Substitutions in a nanobody against a Scytonema SH3 domain-containing protein

Target, an SH3 domain-containing protein from unclassified Scytonema (possibly a single domain of it): MLGCPQYDTWYVFKNHVDIQPETSGSIAEVLVINAPSGLNVREQADTSARELGKIPNGSKVYVYGEGKDNDGLRWIQVKSNNWVASNGWVATEYLKILSVR

Starting nanobody, numbered sequentially along the chain: QVQLQESGGGLVQPGGSLRLSCAASGLVDSIAAMGWFRQAPGKEREFVAMIEIIFGRTDYADSVKGRFTISRDNGKNTVYLQMDSLKPEDTAVYYCAASNTWTSRRRRAEKYDSWGQGTQVTVSS

Here is the predicted structure of the unmutated complex.
């Protein structure tokens, strides 16, 4: 549904009206930091898991669910977005909290 | 950007209890974790306890497990350290700290971006 006619309107309303469905159920808005080659989004919360894509450094994204510890890292879920077409896991050490929901 | 204010320190006899509070203000929505450190005279600042603000996950130094409990209020802007079964070895200045970066276990002081001024806890007869 990211390609529906309301996608651009959705972004505008996100800044002025809270009707953004892609943020529903998110636990925080975060900023990707210290990831000059982009932040890996993985199929599992595991450093060896298949890479689904990368979120560019400096991007703002929403995170979901509960955190998970594995491979000495803390992981959190992201849902499909402009850079990754499916839900996946990112390492939280590359995330700065912008706002907790 | 985030300001932290501790309270609740004081003088208490061995075996007694104290409850420390740390109120956060400023850009509090950016806080990922809060914790407590302590520093006795002539010693380095050491980790006591931490709590993830979003999930409420906690971690404790081995020396305080079972005696200290960290918690947060519903607004997530205030954390508490309930200190039970206090010992003379717990005497120190207790510092509240906050971090806006997420990681597993936050035991190292350099991982915290904001610090309070400290509150004195003295455990003696």
């Amino acid at each position: 549904m990211l390609g529906c006619p309301q996608y651009d309107t959705w972004y505008v309303f996100k800044n002025h009206v809270d009707i953004q469905p892609e943020t529903s159920g998110s636990i925080a808005e975060v900023l990707v930091i210290n990831a000059p080659s982009g932040l890996n989004v993985r199929e599992q919360a595991d450093t060896s898991a298949r890479e689904l894509g990368k979120i560019p450094n400096g991007s703002k994204v929403y995170v979901y669910g509960e955190g998970k510890d594995n491979d000495g890292l803390r992981w959190i879920q992201v849902k499909s977005n402009n850079w990754v077409a499916s839900n996946g896991w990112v390492a939280t050490e590359y995330l700065k909290i912008l706002s907790v929901r | 950007q985030v300001q932290l204010q501790e309270s609740g320190g004081g003088l208490v006899q061995p075996g007694g209890s104290l409850r420390l509070s740390c109120a956060a203000s400023g850009l509090v929505d950016s806080i990922a974790a809060m914790g407590w450190f302590r520093q006795a005279p002539g010693k380095e600042r050491e980790f006591v306890a931490m709590i993830e603000i979003i999930f409420g996950r906690t971690d404790y130094a081995d020396s305080v497990k079972g005696r200290f409990t960290i918690s947060r209020d519903n607004g997530k802007n205030t954390v508490y350290l309930q200190m039970d079964s206090l010992k003379p070895e717990d005497t120190a200045v207790y510092y509240c700290a906050a971090s806006n970066t997420w990681t597993s276990r936050r035991r190292r002081a350099e991982k915290y971006d904001s610090w309070g001024q400290g509150t004195q806890v003295t455990v003696s007869s």

All structures and changes in binding described here come from computation, not measurement.

Step 1. Ile31Thr/Glu52Tyr is computed to be unfavorable. In the starting design, Ile31 of CDR1 only grazes target Val100, while Glu52 of CDR2 lies against target Arg74 and forms a salt bridge with it. The variant cannot be placed reliably. Tyrosine lacks the negative charge that complements arginine, a plausible cost, though the two substitutions are not separated.

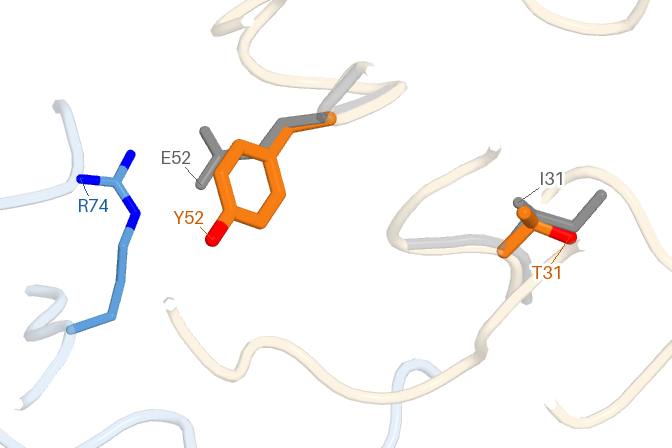
Ile31Thr/Glu52Tyr overlaid on the earlier pose near target Arg74, with old side chains gray, new ones orange and target residues blue. The close-ups each come from a single predicted structure, whose polar contacts are dashed; the description keeps to bonds found in a majority of the models.

Step 2. Predicted binding is weaker with Asp29Ser/Phe55Tyr. Asp29 of CDR1 rests against target Ser99 and shares a backbone hydrogen bond with target Val100. Phe55 of CDR2 covers target Ile27, Glu66 and Gly67. The variant's position is uncertain, so its contacts cannot show whether the shorter serine or the added ring hydroxyl is responsible.

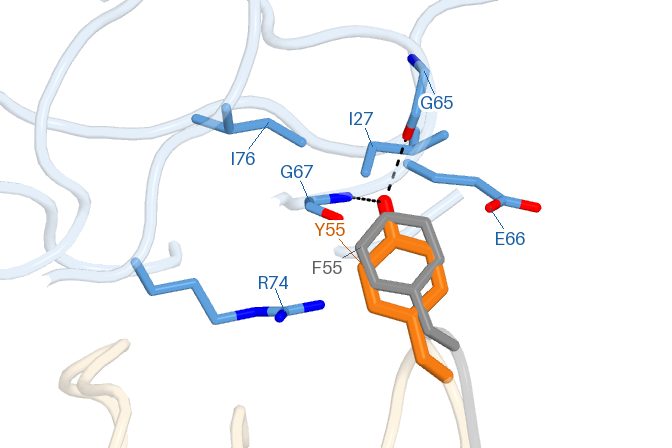
Phe55Tyr with target Ile27, Gly65, Glu66, Gly67, Arg74 and Ile76.

Step 3. Phe55Tyr/Asn100Thr is less likely to bind, by the model. Asn100 of CDR3 lies along target Lys96, and its backbone hydrogen-bonds to that of target Ile97. Again no dependable arrangement emerges. Tyr55 is common to this step and the last, hinting that its hydroxyl suits the site poorly, but it is never tested alone.

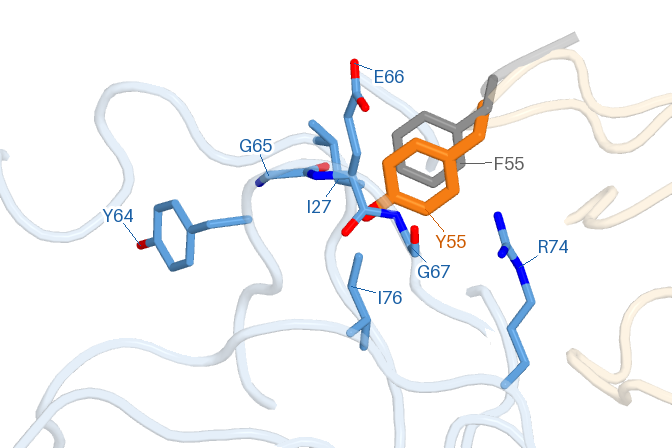
Phe55Tyr overlaid on the earlier pose, with target Ile27, Tyr64 to Gly67, Arg74 and Ile76.

Step 4. Arg57Tyr leaves predicted binding about the same, and the starting design remains the current lead. Arg57 of CDR2 forms a salt bridge with target Asp69 but also presses against the like-charged target Arg74. Tyr57 makes no lasting contact. Losing an attraction and a repulsion together may roughly cancel.

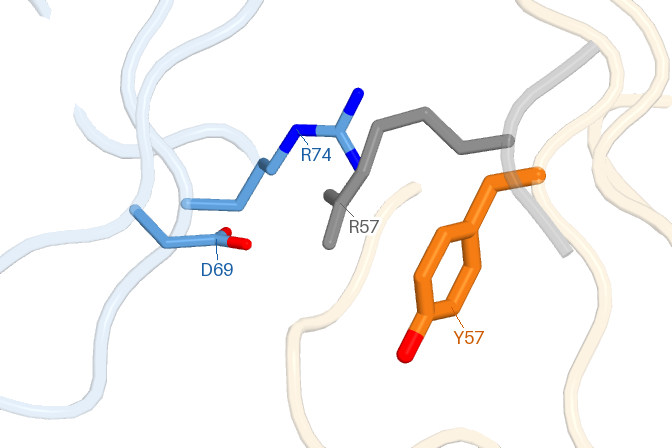
Arg57Tyr with target Asp69 and Arg74.

Step 5. Phe55Trp/Ala109Glu is computed to be favorable and becomes the current lead. Trp55 keeps the phenylalanine's contacts with target Ile27, Glu66 and Gly67, extends to Gly65 and Ile76, and hydrogen-bonds to the Gly65 backbone. Position 109 of CDR3 has no stable contact in either form. Elsewhere, binder Arg105 gains a salt bridge with target Glu93, while binder Asn100 leaves target Lys96 and binder Trp102 leaves target Ile76. The broad indole ring plausibly suits a patch where glycines expose the backbone, although Glu109 could contribute indirectly.

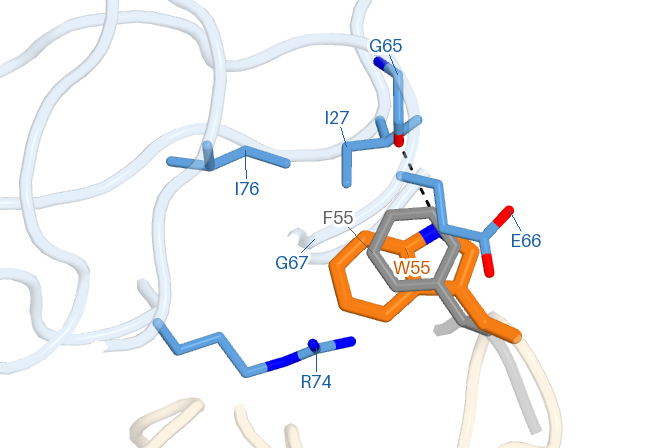
Phe55Trp with target Ile27, Gly65, Glu66, Gly67, Arg74 and Ile76.

Step 6. With Ile54Gln/Thr103Ala, predicted binding is stronger, and both substitutions join the current lead. In CDR2, Gln54 retains the isoleucine's contact with target Val100 but not with Ile27. In CDR3, Ala103 skims target Arg74 and Thr92, as the threonine did. Binder Glu52 now rests against target Arg74, and binder Asn100 returns to target Lys96. However, binder Trp55 draws away from target Gly65, binder Ser104 loses a hydrogen bond to the target Gly72 backbone, and the Arg105 salt bridge disappears. These mixed changes do not clearly explain the gain.

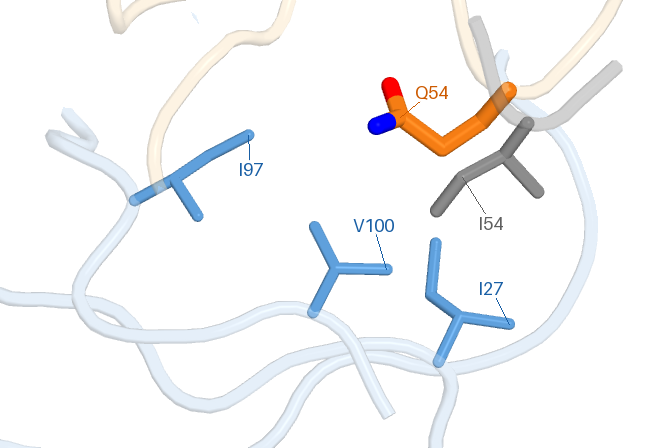
Ile54Gln with target Ile27, Ile97 and Val100.

Step 7. Asp29Glu/Ser104Lys is computed to be strongly unfavorable. Glu29 keeps the backbone bond to target Val100 and adds contact with Ser99. In CDR3, Ser104 sits against target Leu73, whereas Lys104 reaches Asp69 and Gly72. Binder Arg57 gains links to target Glu66 and Gly67, and binder Glu52, Trp55 and Arg57 all stop nestling against target Arg74. The long, positive lysine may disturb that cluster, though Glu29 cannot be excluded.

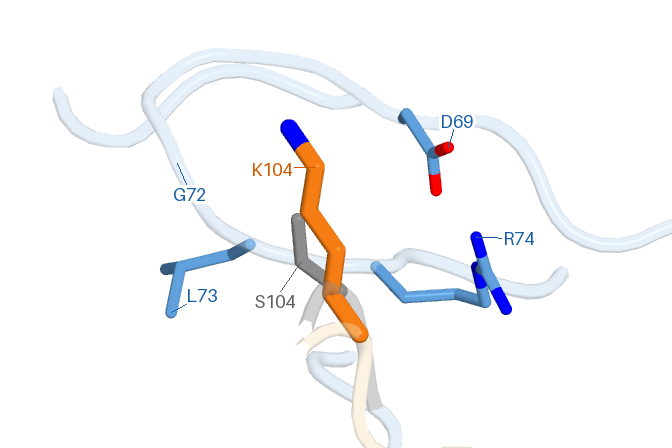
Ser104Lys with target Asp69, Gly72, Leu73 and Arg74.

Step 8. The model rates Ser30Lys/Ser104Asn less likely to bind. Ser30 of CDR1 only brushes target Ile97 and Leu98, while Lys30 hydrogen-bonds to the Leu98 backbone. Asn104 spreads from target Leu73 onto Gly72 and Arg74. Binder Asp29 gains target Ser99, but Trp55 loses target Arg74. That loss may outweigh the additions, but the contacts do not settle it.

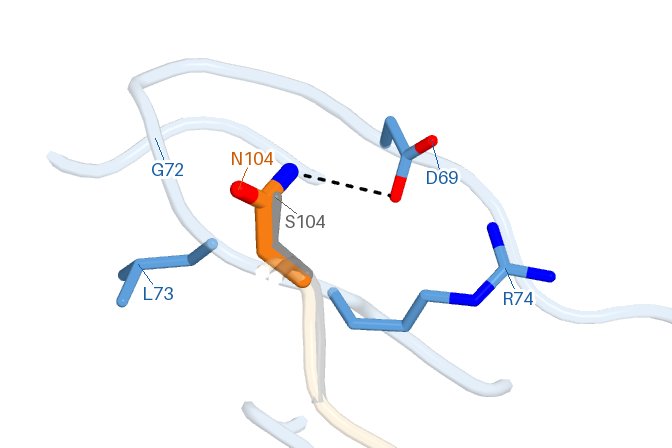
Ser104Asn with target Asp69, Gly72, Leu73 and Arg74.

Step 9. Arg57Ser/Ser104Asn makes predicted binding much weaker. Ser57 gives up the arginine's contacts with target Asp69 and Arg74, and Asn104 leaves target Leu73, merely grazing Gly72 and Glu93. Binder Glu52 no longer lies against Arg74, while binder Asp29 and Trp102 pick up target Ser99 and Val30, respectively. Since Tyr57 lost the Asp69 salt bridge without penalty, a broader loosening around Arg74 is the likelier explanation.

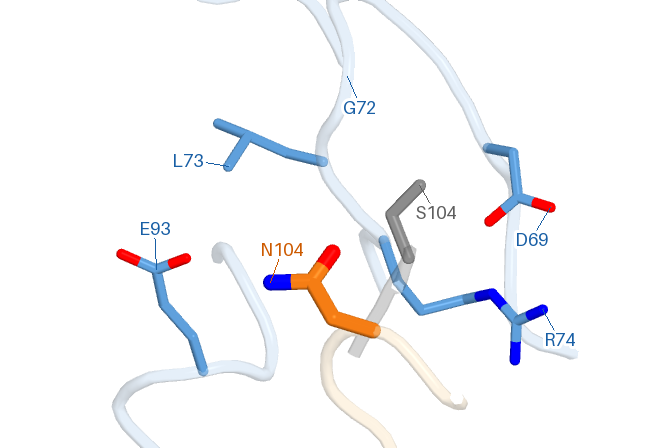
Ser104Asn with target Asp69, Gly72, Leu73, Arg74 and Glu93.

Step 10. Ser30Lys/Asn100Leu is far less likely to bind, by the model. Binder Ser30 and Asn100 both border the target strand running through Lys96, Ile97 and Leu98. Adding a long, charged side chain and a greasy one here may disrupt the fit, but the variant's placement is too uncertain to show how.

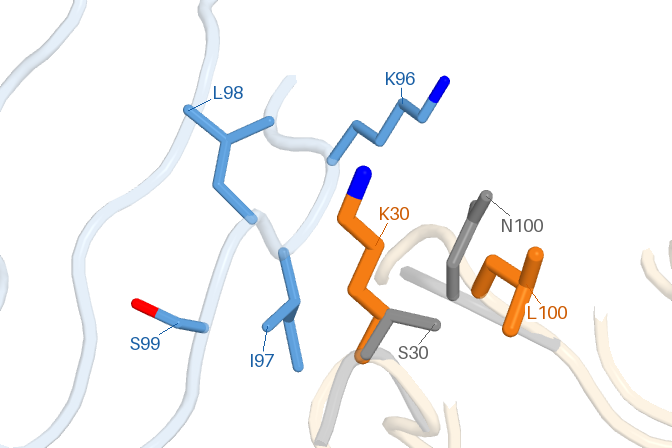
Ser30Lys/Asn100Leu overlaid on the earlier pose, with target Lys96, Ile97, Leu98 and Ser99.

Step 11. Arg57Pro/Asn100Gly is computed to be highly unfavorable. Pro57 loses the salt bridge with target Asp69 and hardly reaches Arg74. Gly100 keeps the backbone bond to target Ile97 but has no side chain to meet Lys96. Binder Glu52 loses its close fit with Arg74, and binder Trp102 gains target Val30. Proline restricts a backbone and glycine frees it, so either could unsettle its loop.

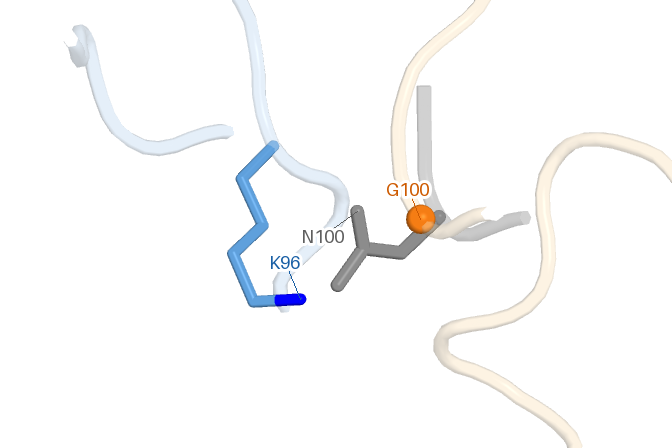
Asn100Gly with target Lys96.

Step 12. Predicted binding is far weaker for Trp55Gly/Asn100Leu, and the variant finds no trustworthy position. In the current lead, Trp55 spans target Ile27, Glu66, Gly67, Arg74 and Ile76. Glycine removes that entire ring, while leucine replaces the polar amide beside target Lys96. Both may cost something.

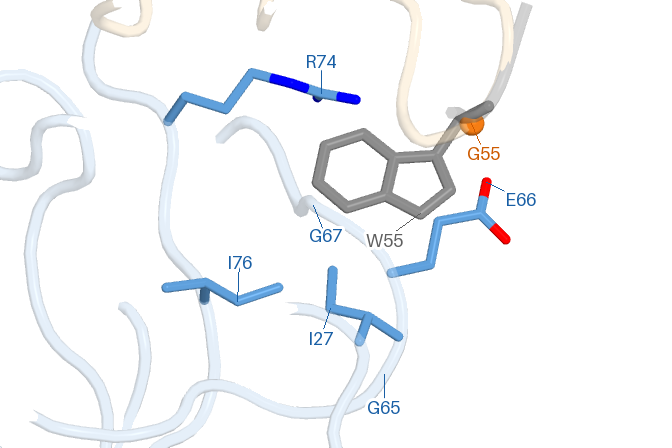
Trp55Gly overlaid on the earlier pose, with target Ile27, Gly65, Glu66, Gly67, Arg74 and Ile76.

Step 13. The model also finds Trp55Gly/Ser104Tyr much less likely to bind. A bulky ring replaces the small serine beside target Leu73, and the complex is again poorly defined. Sharing Gly55 with step 12 suggests that the tryptophan is an anchor, though each of these variants carries another substitution.

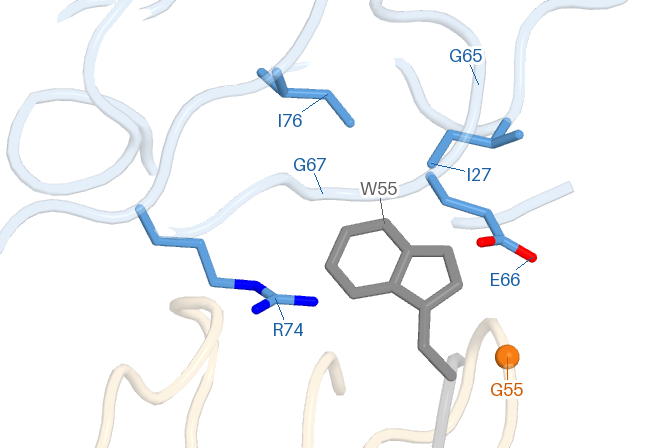
Trp55Gly with target Ile27, Gly65, Glu66, Gly67, Arg74 and Ile76.

Step 14. Asn100Leu alone is computed to be unfavorable. Leu100 preserves both the contact with target Lys96 and the backbone bond to Ile97. Binder Asp29 even gains contact with target Val100, and binder Ser30 hydrogen-bonds to the target Leu98 backbone. The contacts do not explain the decline; asparagine's amide may suit the lysine's surroundings or the loop's shape better.

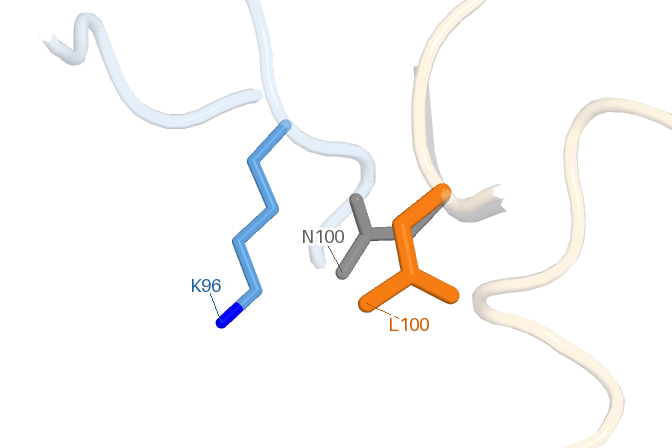
Asn100Leu with target Lys96.

Step 15. Ala103Met gives stronger predicted binding and is carried forward as the current lead. Where alanine only skimmed target Arg74 and Thr92, methionine lies against target Glu93, and binder Asp29 closes onto target Val100. The long, flexible side chain probably covers the nonpolar stem of the glutamate, which alanine is too short to reach.

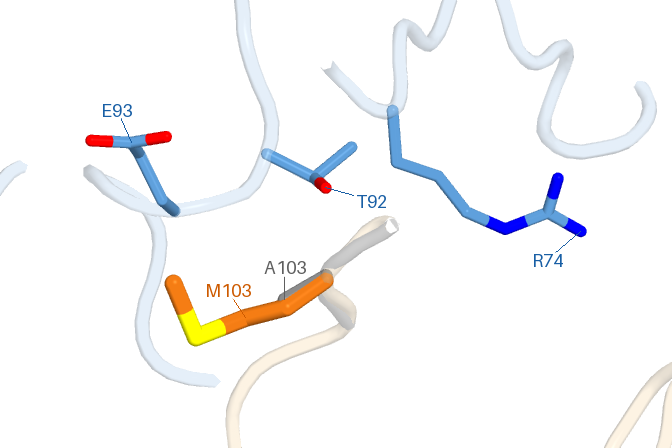
Ala103Met with target Arg74, Thr92 and Glu93.

Step 16. Asn100Leu/Ser104Asn is computed to be very unfavorable. Leu100 keeps the backbone bond to target Ile97 but leaves Lys96, while Asn104 stays against target Leu73. Binder Thr101 loses both its contact with target Glu93 and its hydrogen bond to the Leu95 backbone, and binder Asp29 eases off target Val100. New links from binder Ser30, Trp55 and Trp102 to target Leu98, Gly65 and Val30, respectively, evidently do not compensate. CDR3 may sit less well along the target strand.

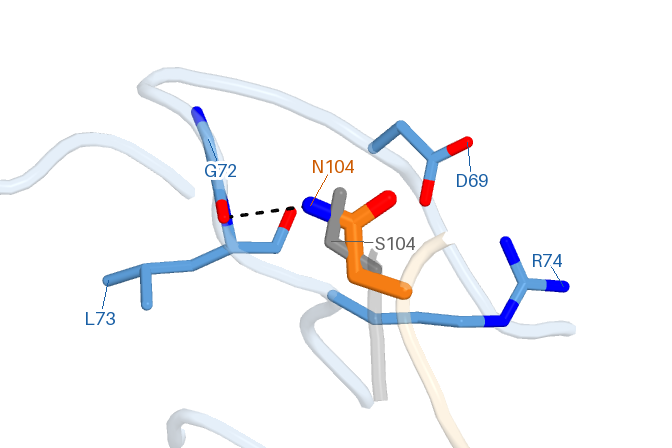
Ser104Asn with target Asp69, Gly72, Leu73 and Arg74.

Step 17. Ser104Asn/Arg105His produces little change in predicted binding, so the current lead stands. Asn104 keeps target Leu73 and adds Gly72. His105 just brushes Gly72, where the arginine had no persistent contact. Asparagine can thus be accommodated at 104, at least beside histidine, and the earlier declines cannot simply be assigned to it.

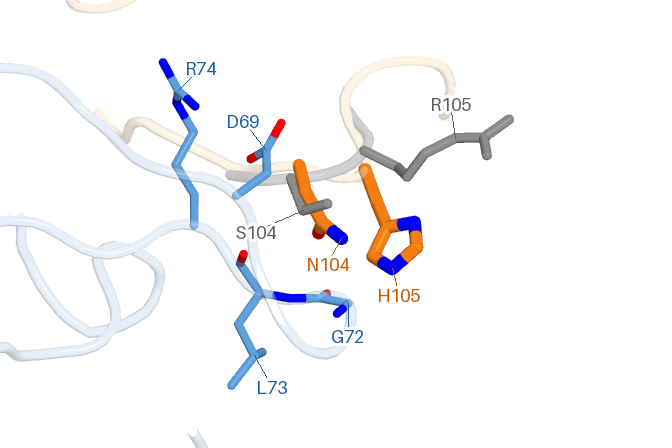
Ser104Asn/Arg105His with target Asp69, Gly72, Leu73 and Arg74.

The best design, from step 15, carries Ile54Gln/Phe55Trp/Thr103Met/Ala109Glu. Its predicted binding is far stronger than that of the starting design, and its interface is modelled with moderate confidence.

Final sequence: QVQLQESGGGLVQPGGSLRLSCAASGLVDSIAAMGWFRQAPGKEREFVAMIEIQWGRTDYADSVKGRFTISRDNGKNTVYLQMDSLKPEDTAVYYCAASNTWMSRRRREEKYDSWGQGTQVTVSS

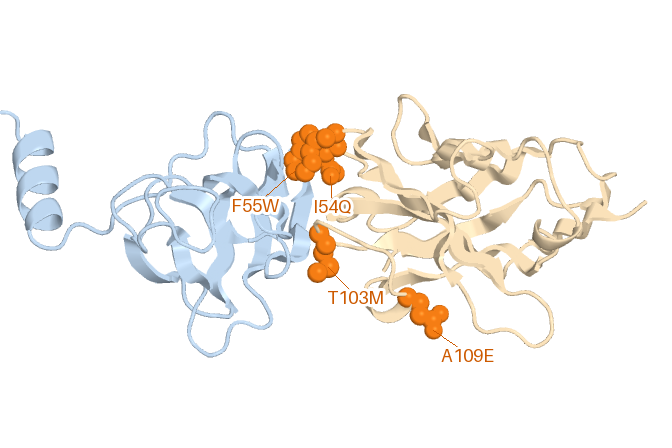
The final complex, with the target pale blue, the binder pale orange and side chains that differ from the start as orange spheres.

For this target, the predictions favor a large aromatic side chain at binder position 55, with tryptophan covering target Ile27, Glu66, Gly67, Arg74 and Ile76. Binder Trp102, never varied, meets target Ile27, Val63, Thr92 and Ile97. The target strand from Leu95 to Val100 offers backbone hydrogen bonds to binder Asp29, Asn100 and Thr101, with binder Ala32 resting against Ile97. Around these, the predictions favor asparagine at 100, a long nonpolar methionine at 103 beside target Glu93, and probably an acid at 52 facing target Arg74. Serine suffices at 104, and the Arg57 salt bridge appears dispensable when tyrosine takes its place.

The clearest substitution to avoid is leucine at 100. On evidence from paired substitutions only, the predictions also disfavor glycine or tyrosine at 55, serine or proline at 57, threonine or glycine at 100, lysine at 30, and lysine or tyrosine at 104. Added contacts alone do not ensure stronger predicted binding, particularly when the fit around target Arg74 loosens.